Fitting a minibinder to an acidic site on a DUF2262 protein

How do you cover a surface crowded with negative charge? The site on this target, a DUF2262 domain-containing protein from Gimesia aquarii, mixes aspartates and glutamates with glycines and hydrophobic side chains. Acidic groups give up their water reluctantly, so a binder must offer them something in exchange while also fitting the nonpolar ground between them.

The target sequence is: MHDLQWTPDLESWTMMLNNDVFDELEIEVKTDGEADPPTPKQIAAVDMICSLTRADLKTIATLVKTWAEENMEEEDLEEMEAEDFELEIGGVVVPKLRDSEALYFIFTGDSEVDIEHGLGCVCKNGSQFAICDTDYAYMDYDWDAIKELEALFA

The starting binder, a helical chain of 67 residues, is: SERRLRRWERLYEYLRREYGDNPLARTIIERLRALIEAEAAGLSTVSSESSSQRVRRLAYLARKAAQ

Co-folded model of the target and the binder:
């Protein structure tokens, strides 16, 4: 929490997390383009990120495999090895949401499953996970975009 | 890592092929290329994880600029 630094080139507050679960996870707390302090909901989301467990990572890995099986062509799947289903997590983004009651954060990363868009994983309220592409981490969250997040858990 | 760099090279080639004719997107794609080159040469001023986020962000911005 106290380690968040203003990062002008990202227009965001950032920190690096190192714990039993993550090595060098970059946490990016989004702003409206100004160096306003993170909101209480954003701080709560950072707290949730810091509390995730290895079981949560296993859940994400299982979801990536399921997503690949549902969205990739059979011939492409046949050529993949187990490590190709890994999400190589690069960071996590905490969006600034105007009218959401739920807390969201989005893991971003690289995966052989979708090189072009990358893969992401949205977490809702620290306990529900859904696979997405990385665009979810970088889009501007207005009224309509918040509905896109919510739709992942409908 | 070498796998990460190879994936980023493929991403760059994809973006150039699909969006390289759009002048705004091309500018962003070339910034993405510069990040890949810096990482490959060991000249990046940020961690590989931070570079990954910046690469993915630039890919997103290039696609949006072309739309």
């Amino acid at each position: 929490m106290h380690d968040l630094q203003w990062t002008p080139d990202l227009e965001s507050w950032t920190m690096m997390l190192n714990n039993d679960v993550f090595d060098e996870l970059e946490i990016e707390v989004k702003t409206d383009g100004e160096a306003d302090p993170p909101t209480p909901k954003q701080i709560a989301a950072v707290d949730m990120i810091c509390s995730l467990t290895r079981a949560d990572l296993k859940t994400i890995a299982t979801l990536v495999k399921t997503w690949a099986e549902e969205n990739m062509e059979e011939e492409d799947l046949e050529e993949m090895e187990a490590e190709d289903f890994e999400l190589e997590i690069g960071g996590v983004v905490v969006p600034k949401l105007r009218d959401s009651e739920a807390l969201y954060f989005i893991f971003t990363g690289d995966s052989e499953v979708d090189i072009e868009h990358g893969l992401g994983c949205v977490c809702k309220n620290g306990s529900q996970f859904a696979i997405c592409d990385t665009d979810y981490a970088y889009m501007d969250y207005d009224w309509d975009a918040i509905k896109e997040l919510e739709a992942l858990f409908a | 890592s070498e796998r990460r760099l190879r994936r980023w090279e493929r991403l760059y080639e994809y973006l150039r092929r699909e969006y390289g004719d759009n002048p705004l997107a091309r500018t962003i794609i070339e910034r993405l290329r510069a990040l890949i080159e810096a990482e490959a040469a060991g000249l990046s001023t940020v961690s590989s994880e931070s570079s990954s986020q910046r690469v993915r962000r630039l890919a997103y911005l290039a696609r949006k600029a072309a739309q």

All structures and outcomes here are computed, and none has been confirmed by experiment. Each variant is built on the best design so far, the incumbent, and compared with it. Mutated residues always belong to the binder, and the residues they touch belong to the target.

We begin with Arg10 to Val and Gln53 to Phe. Arg10, in the first helix, pairs with the target's Glu112 and rests on Ile115. Gln53, in the third helix, lies over Gly90 and Gly91. Is predicted binding lower or higher after these mutations?

Higher, and the variant becomes the incumbent. Val10 keeps only the Ile115 contact, while Phe53 spreads across the glycines and onto Glu26, Glu28, Val93, Thr108 and Tyr138. Glycines leave room for a flat ring, which probably explains the gain, although neither mutation is tested alone.

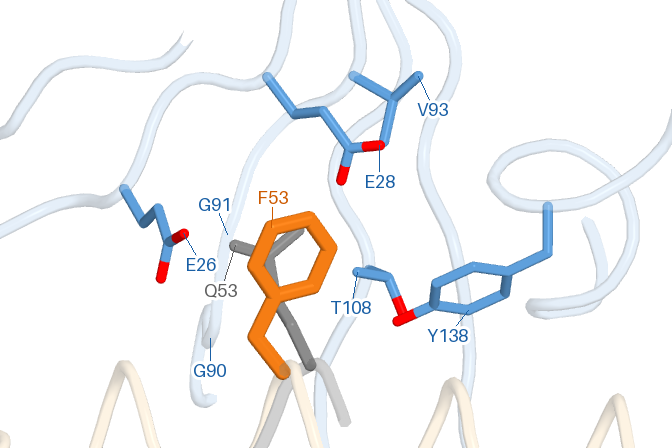
Gln53 to Phe near the target's Gly90, Gly91, Val93 and Tyr138, with the old side chain gray, the new one orange and target residues blue. Only one of the repeated predictions is pictured each time, with dashes for its possible hydrogen bonds; only those that persist from model to model count as bonds in the text.

Next come Arg7 to Ala and Ser50 to Val. Arg7 forms salt bridges with the target's Glu88 and Glu112, while Ser50 only grazes Met16, Glu24, Glu26 and Gly90. Is this variant predicted to outperform the incumbent?

No, it performs on par and is set aside. Ala7 merely brushes Ile115, and Val50 finds no lasting partner. Either Arg7's salt bridges are worth little or the mutations offset each other.

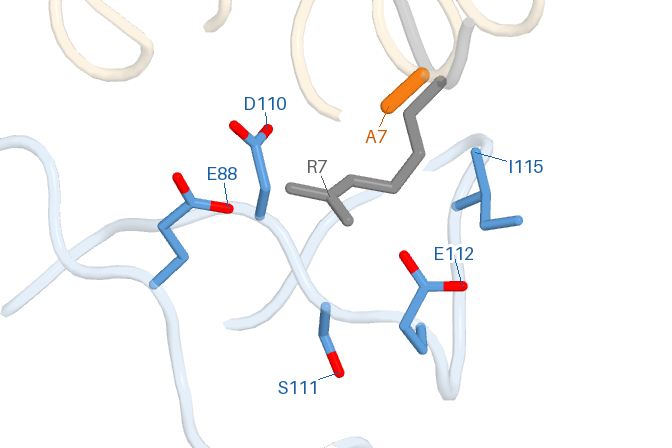
Arg7 to Ala near the target's Glu88, Glu112 and Ile115.

Thr27, in the second helix, has no regular contact with the target. Does Thr27 to Arg give better predicted affinity?

No, about equal, so the incumbent stays. The arginine makes no lasting contact either, suggesting that extra positive charge does little without a partner in reach.

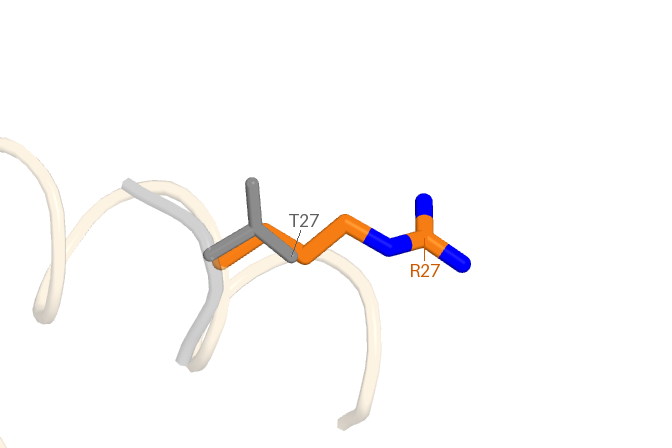
Thr27 to Arg, with no target residue close enough to draw.

Now take Tyr14 to Glu and Arg57 to Glu. Tyr14 rests on the target's Glu116 and hydrogen-bonds to His117. Arg57 pairs with Glu28 and lies against Leu10 and Tyr138. Does predicted binding fall or rise?

It falls. Glu14 sits near Glu116 and Glu57 near Glu28, like charge facing like. Glu57 does pair with Lys30, but that apparently fails to make up for the repulsion and lost contacts.

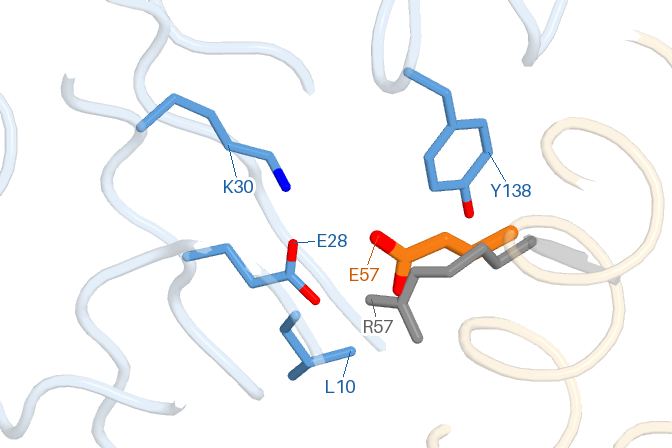
Arg57 to Glu among the target's Leu10, Glu28, Lys30 and Tyr138.

Consider Arg3 to Asn, Ser47 to Tyr, Ser52 to Tyr and Arg57 to Val. Arg3 pairs with the target's Asp84 and Glu112, and Arg57 with Glu28. Ser47, in a loop, hydrogen-bonds to Glu24, and Ser52 to Asp110. Should we expect this variant to beat the incumbent?

No, it is predicted to do far worse. Tyr52 gains contacts with Glu88, Gly90 and Asp110, but Asn3 and Tyr47 lose touch with the target and Val57 keeps only Tyr138. The new packing seems a poor trade for the polar partnerships.

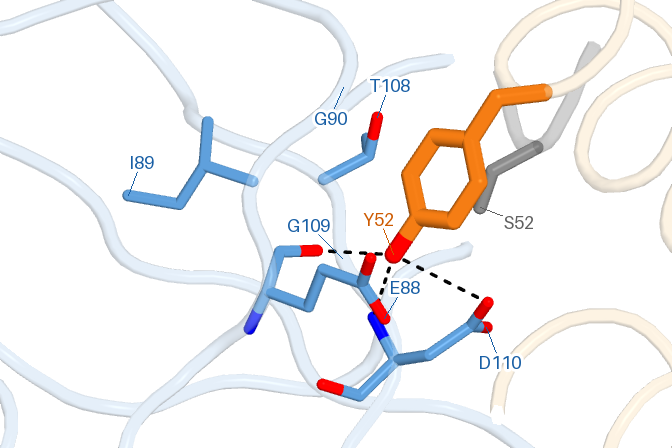
Ser52 to Tyr beside the target's Glu88, Gly90 and Asp110.

Another variant combines Arg3 to Gln, Ser50 to Asn, Arg57 to Val and Tyr60 to Arg. The old arginines hold the salt bridges just described, Ser50 sits loosely near the target's Glu24, and Tyr60 lies on Asp135, Tyr138 and Met139. Does predicted affinity improve?

No, it is far poorer. The binder cannot be placed reliably, so there are no new contacts to interpret. Losing the same arginines again is a plausible cause.

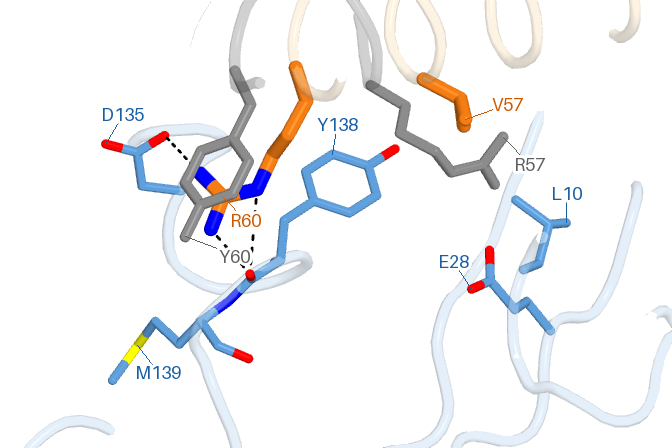
Tyr60 to Arg and Arg57 to Val near the target's Leu10, Glu28, Asp135, Tyr138 and Met139.

Glu49 hovers at the edge of the target's Asp23, Glu24, Ile89 and Gly90, while Arg57 reaches Glu28, Leu10 and Tyr138. Is modelled binding weaker or stronger after Glu49 to Lys and Arg57 to Asn?

Weaker. Lys49 hydrogen-bonds to the Asp23 backbone and touches Glu24 and Gly90, but Asn57 retains only Tyr138. Short and neutral, it likely gives up more than the lysine adds.

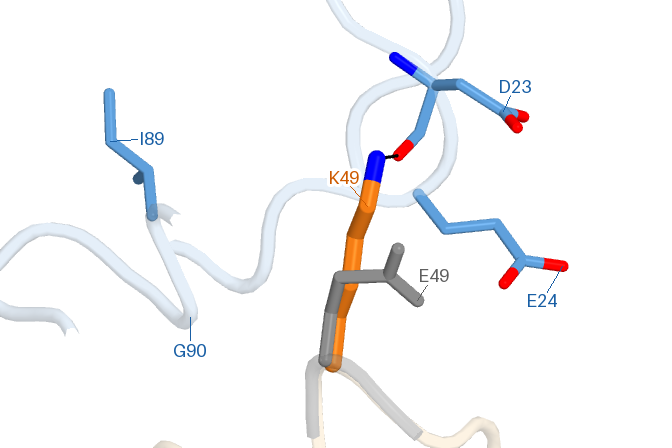
Glu49 to Lys near the target's Asp23, Glu24 and Gly90.

Now try Trp8 to Met, Arg54 to Gln, Arg57 to Leu and Arg63 to His. Trp8 hydrogen-bonds to the target's Asp110, and the arginines pair with Glu26, Glu28 and Asp135 respectively. Does this variant come out ahead in the prediction?

No, it underperforms. Of the new residues, only Leu57 holds on, against Leu10. The binder's Phe53 also slips off Gly91, Val93 and Thr108, so the polar contacts may help to seat that ring.

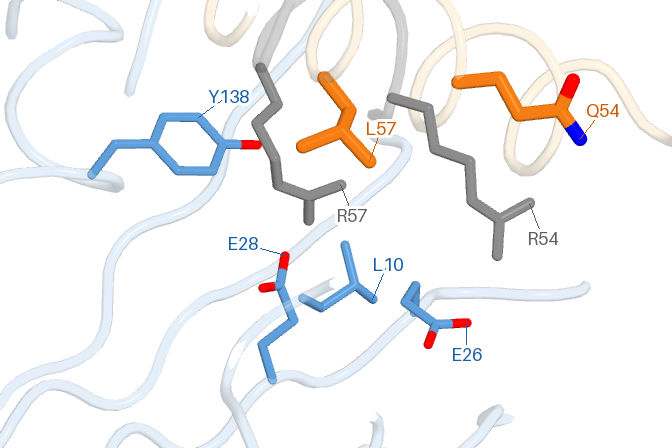
Arg57 to Leu and Arg54 to Gln near the target's Leu10, Glu26, Glu28 and Tyr138.

The next set is Arg7 to Asp, Glu49 to Tyr, Ser52 to Val and Arg56 to Tyr. Arg7 pairs with the target's Glu88 and Glu112, and Glu49 is only loosely engaged. Ser52 and Arg56 both bond to Asp110, and Arg56 also reaches the backbone of Ile115 and Glu116. Is the expected affinity better?

No, poorer. Tyr49 touches Gly90, and Tyr56 settles among His117, Gly118, Thr134 and Tyr138. However, Val52 covers Asp110 without bonding to it, the salt bridge from position 56 is gone, and Asp7 faces Glu112. These mismatches probably outweigh the packing.

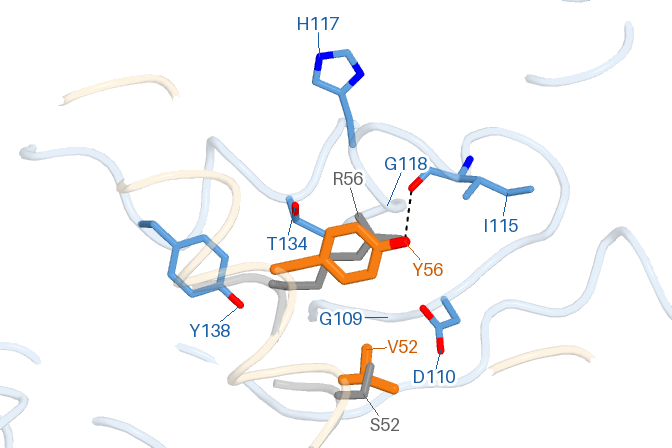
Arg56 to Tyr and Ser52 to Val around the target's Asp110, His117, Thr134 and Tyr138.

Arg63, near the end of the third helix, pairs with the target's Asp135. Is predicted binding lower or higher after Arg63 to His alone?

Lower. Histidine is shorter and mostly uncharged, and here it makes no lasting contact. With nothing else mutated, the lost salt bridge is the likeliest reason.

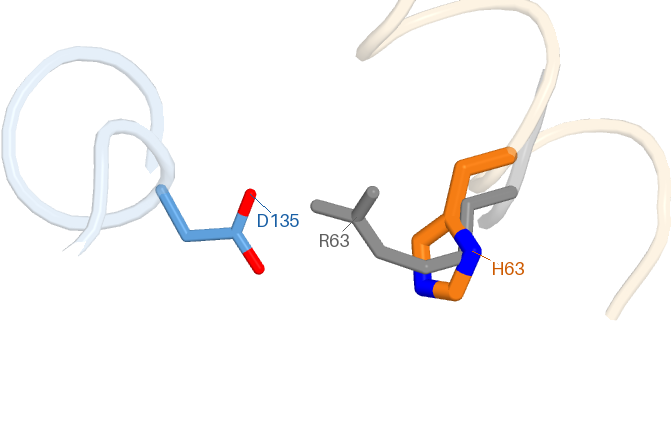
Arg63 to His beside the target's Asp135.

Now combine Tyr14 to Glu, Glu49 to Ala, Leu61 to Met and Lys64 to Arg. Tyr14 touches the target's Glu116 and His117, Glu49 skirts Asp23 and Glu24, and Leu61 and Lys64 have no regular partners. Is this variant predicted to outperform the incumbent?

Yes, and all four mutations carry forward. Ala49 tucks against Glu88, Arg64 pairs with Asp140, and Met61 stays clear of the target. The binder's Arg31 now reaches the target's Asp9, and its Ser47 and Ser50 gain hydrogen bonds with Glu24. Removing an acid from acidic surroundings may help, though the credit cannot be divided. Glu14 again sits near Glu116, which suggests that the earlier double glutamate variant suffered mainly at position 57.

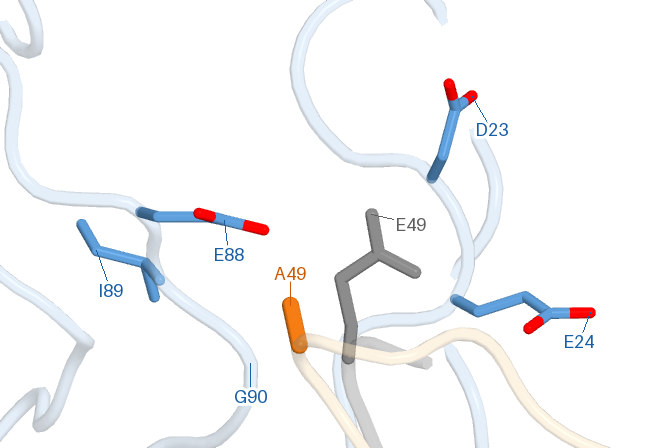
Glu49 to Ala near the target's Asp23, Glu24 and Glu88.

On this background come Arg4 to Phe, Phe53 to Trp, Arg56 to Gln and Tyr60 to Phe. Arg4 pairs with the target's Glu88 and Asp110, and Arg56 with Asp110. Phe53 covers the glycines, and Tyr60 leans on Tyr138. Do these mutations improve predicted affinity?

No, it is far poorer, and no dependable binding arrangement emerges. Removing the arginines at Asp110 while enlarging the central ring could be responsible, but no contacts are available to check this.

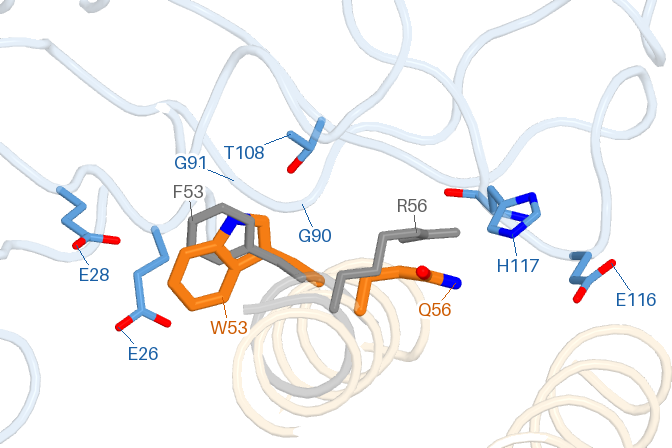
Phe53 to Trp and Arg56 to Gln near the target's Gly90, Gly91, Glu116 and His117.

Arg4 bridges the target's Glu88 and Asp110, and Ala49 rests on Glu88. Which way does predicted binding move after Arg4 to Gln and Ala49 to Met?

Down. Met49 extends to Ile89, while Gln4 offers just a hydrogen bond to Asp110. A neutral amide is probably a weak substitute for a positive charge between acids.

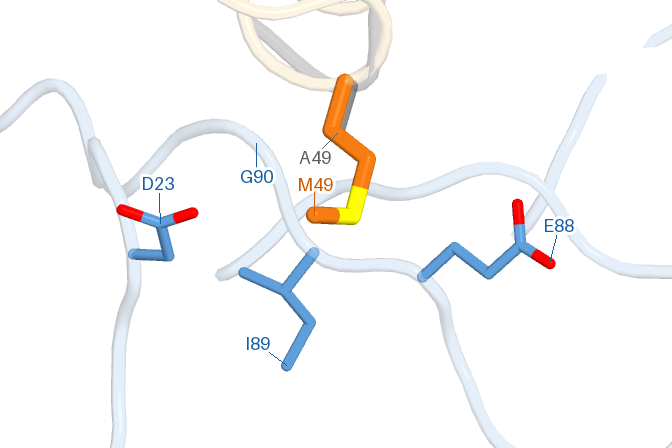
Ala49 to Met beside the target's Glu88 and Ile89.

Next are Arg7 to Trp, Ser50 to Tyr, Phe53 to His and Arg57 to Trp. Arg7 now lies on the target's Ile115, Ser50 bonds to the Glu24 backbone, Phe53 covers the glycines and Val93, and Arg57 pairs with Glu26 and Glu28. Is this variant expected to surpass the incumbent?

No, it falls far short. Trp7 touches Ile115 and Glu116, Tyr50 bonds to Glu26, and His53 bonds to Glu28, Thr108 and Tyr138 but leaves Gly90 and Val93. Trp57 keeps the packing on Leu10 and Tyr138 without the charge, and the binder's Arg31 and Arg54 lose their salt bridges too. Hydrogen bonds seem unable to replace the lost charge pairing and nonpolar cover.

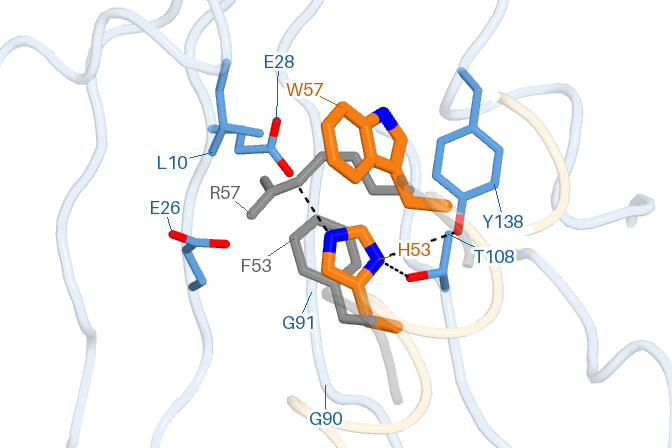
Phe53 to His and Arg57 to Trp near the target's Leu10, Glu26, Glu28 and Tyr138.

Arg54 pairs with the target's Glu26, while Arg56 pairs with Asp110 and bonds to the His117 backbone. Do Arg54 to Met and Arg56 to Lys give better computed affinity?

No, far poorer. Met54 only skims Glu26. Lys56 keeps the salt bridge and touches Tyr138 but loses the backbone bond. Both the charge at 54 and arginine's broad hydrogen-bonding tip at 56 may matter.

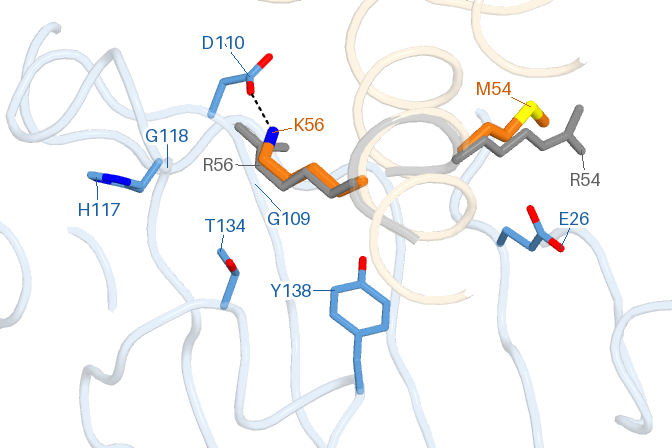
Arg56 to Lys and Arg54 to Met near the target's Glu26, Asp110, His117 and Tyr138.

Take Arg31 to Lys, Arg54 to Lys, Tyr60 to Glu and Arg64 to Tyr. The arginines pair with the target's Asp9, Glu26 and Asp140 respectively, and Tyr60 rests on Tyr138. Is predicted binding lower or higher?

Far lower. Lys54 preserves its salt bridge, but Lys31 and Tyr64 disengage. Glu60 still touches Tyr138, though it puts an acid where a ring was. The lost pairings and added negative charge probably compound each other.

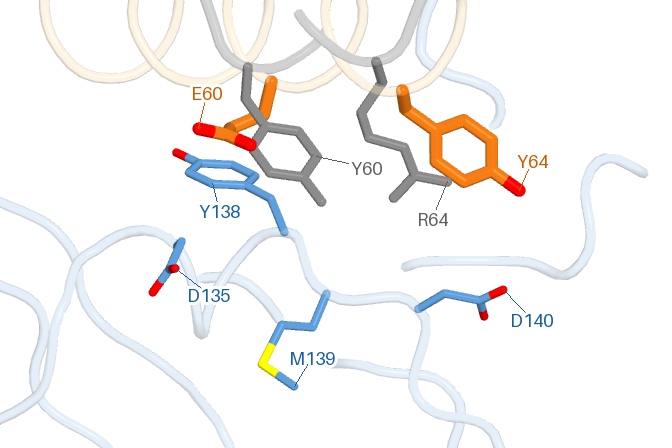
Tyr60 to Glu and Arg64 to Tyr near the target's Asp135, Tyr138 and Asp140.

Now consider Arg3 to Met, Arg31 to Met, Ala49 to Leu and Tyr60 to Leu. The arginines pair with the target's Glu112 and Asp9, Ala49 touches Glu88, and Tyr60 touches Tyr138. Does the prediction put this variant above the incumbent?

No, far below, with the binder's position left uncertain. Hydrophobic side chains cannot pair with acids, which may contribute, but no single mutation can be blamed.

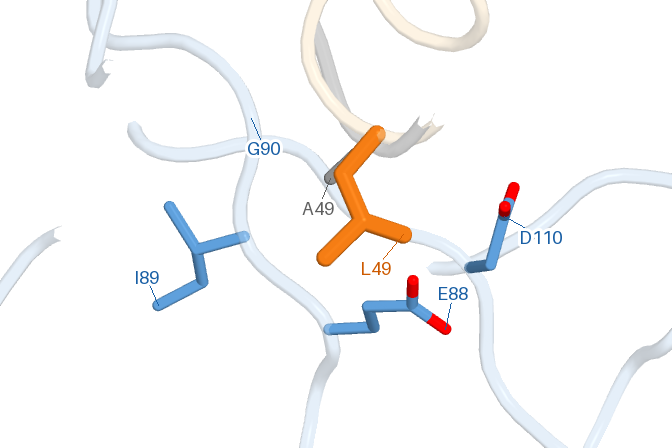
Ala49 to Leu near the target's Glu88, Ile89 and Gly90, with the variant laid onto the earlier design's pose.

Ser50 hydrogen-bonds to the backbone of the target's Glu24. Does Ser50 to Val, on its own, give better predicted affinity?

Yes, and the valine is kept. It nestles against Met16, Glu24 and Gly90, while the binder's Ser47 gains a further hydrogen bond to Glu24. A small nonpolar group appears to fill this spot well. The same mutation brought no gain earlier, perhaps because it came with Arg7 to Ala, or because position 49 still held glutamate.

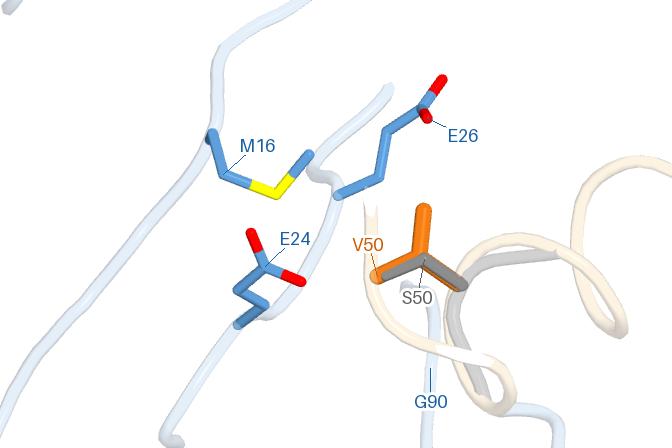
Ser50 to Val among the target's Met16, Glu24, Glu26 and Gly90.

This variant is the best overall, predicted with a confident interface to bind far better than the start. It carries Arg10 to Val, Tyr14 to Glu, Glu49 to Ala, Ser50 to Val, Gln53 to Phe, Leu61 to Met and Lys64 to Arg.

Its sequence is: SERRLRRWEVLYEELRREYGDNPLARTIIERLRALIEAEAAGLSTVSSAVSSFRVRRLAYMARRAAQ

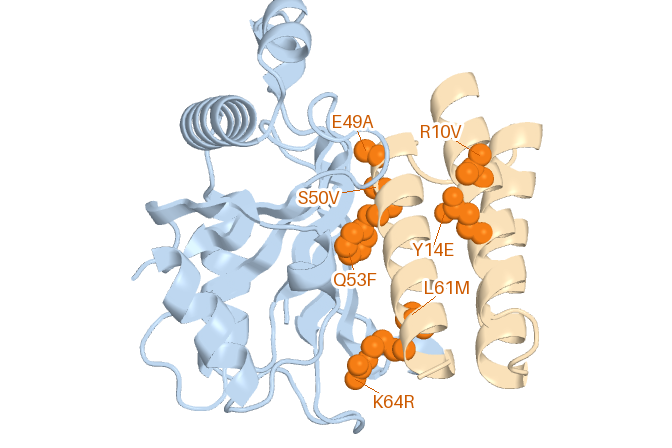
The final complex, with the target pale blue, the binder pale orange and side chains that differ from the start shown as orange spheres.

So what does this target want? The predictions favor a nonpolar core on the binder's third helix: Phe53 over the target's Gly90, Gly91 and Val93, a compact Val50 against Met16, a small Ala49 at Glu88, and Tyr60 on Tyr138 and Met139.

Around that core they favor arginines within reach of particular acids. The binder's Arg54 meets the target's Glu26, Arg57 meets Glu26 and Glu28, Arg56 meets Asp110, Arg4 meets Glu88 and Asp110, Arg3 meets Glu112, and Arg31 meets Asp9. The binder's Ser47 and Ser52 add hydrogen bonds to the target's Glu24 and Asp110. Arg63 also seems worth keeping, although its salt bridge is not a steady feature of the final structure.

Most of this evidence comes from grouped mutations, so the pattern is firmer than any one assignment. The predictions give no reward for positive charge that reaches nothing. They disfavor trading these paired arginines for neutral, hydrophobic or acidic residues, and they caution against assuming that a larger side chain with more contacts will make a better design.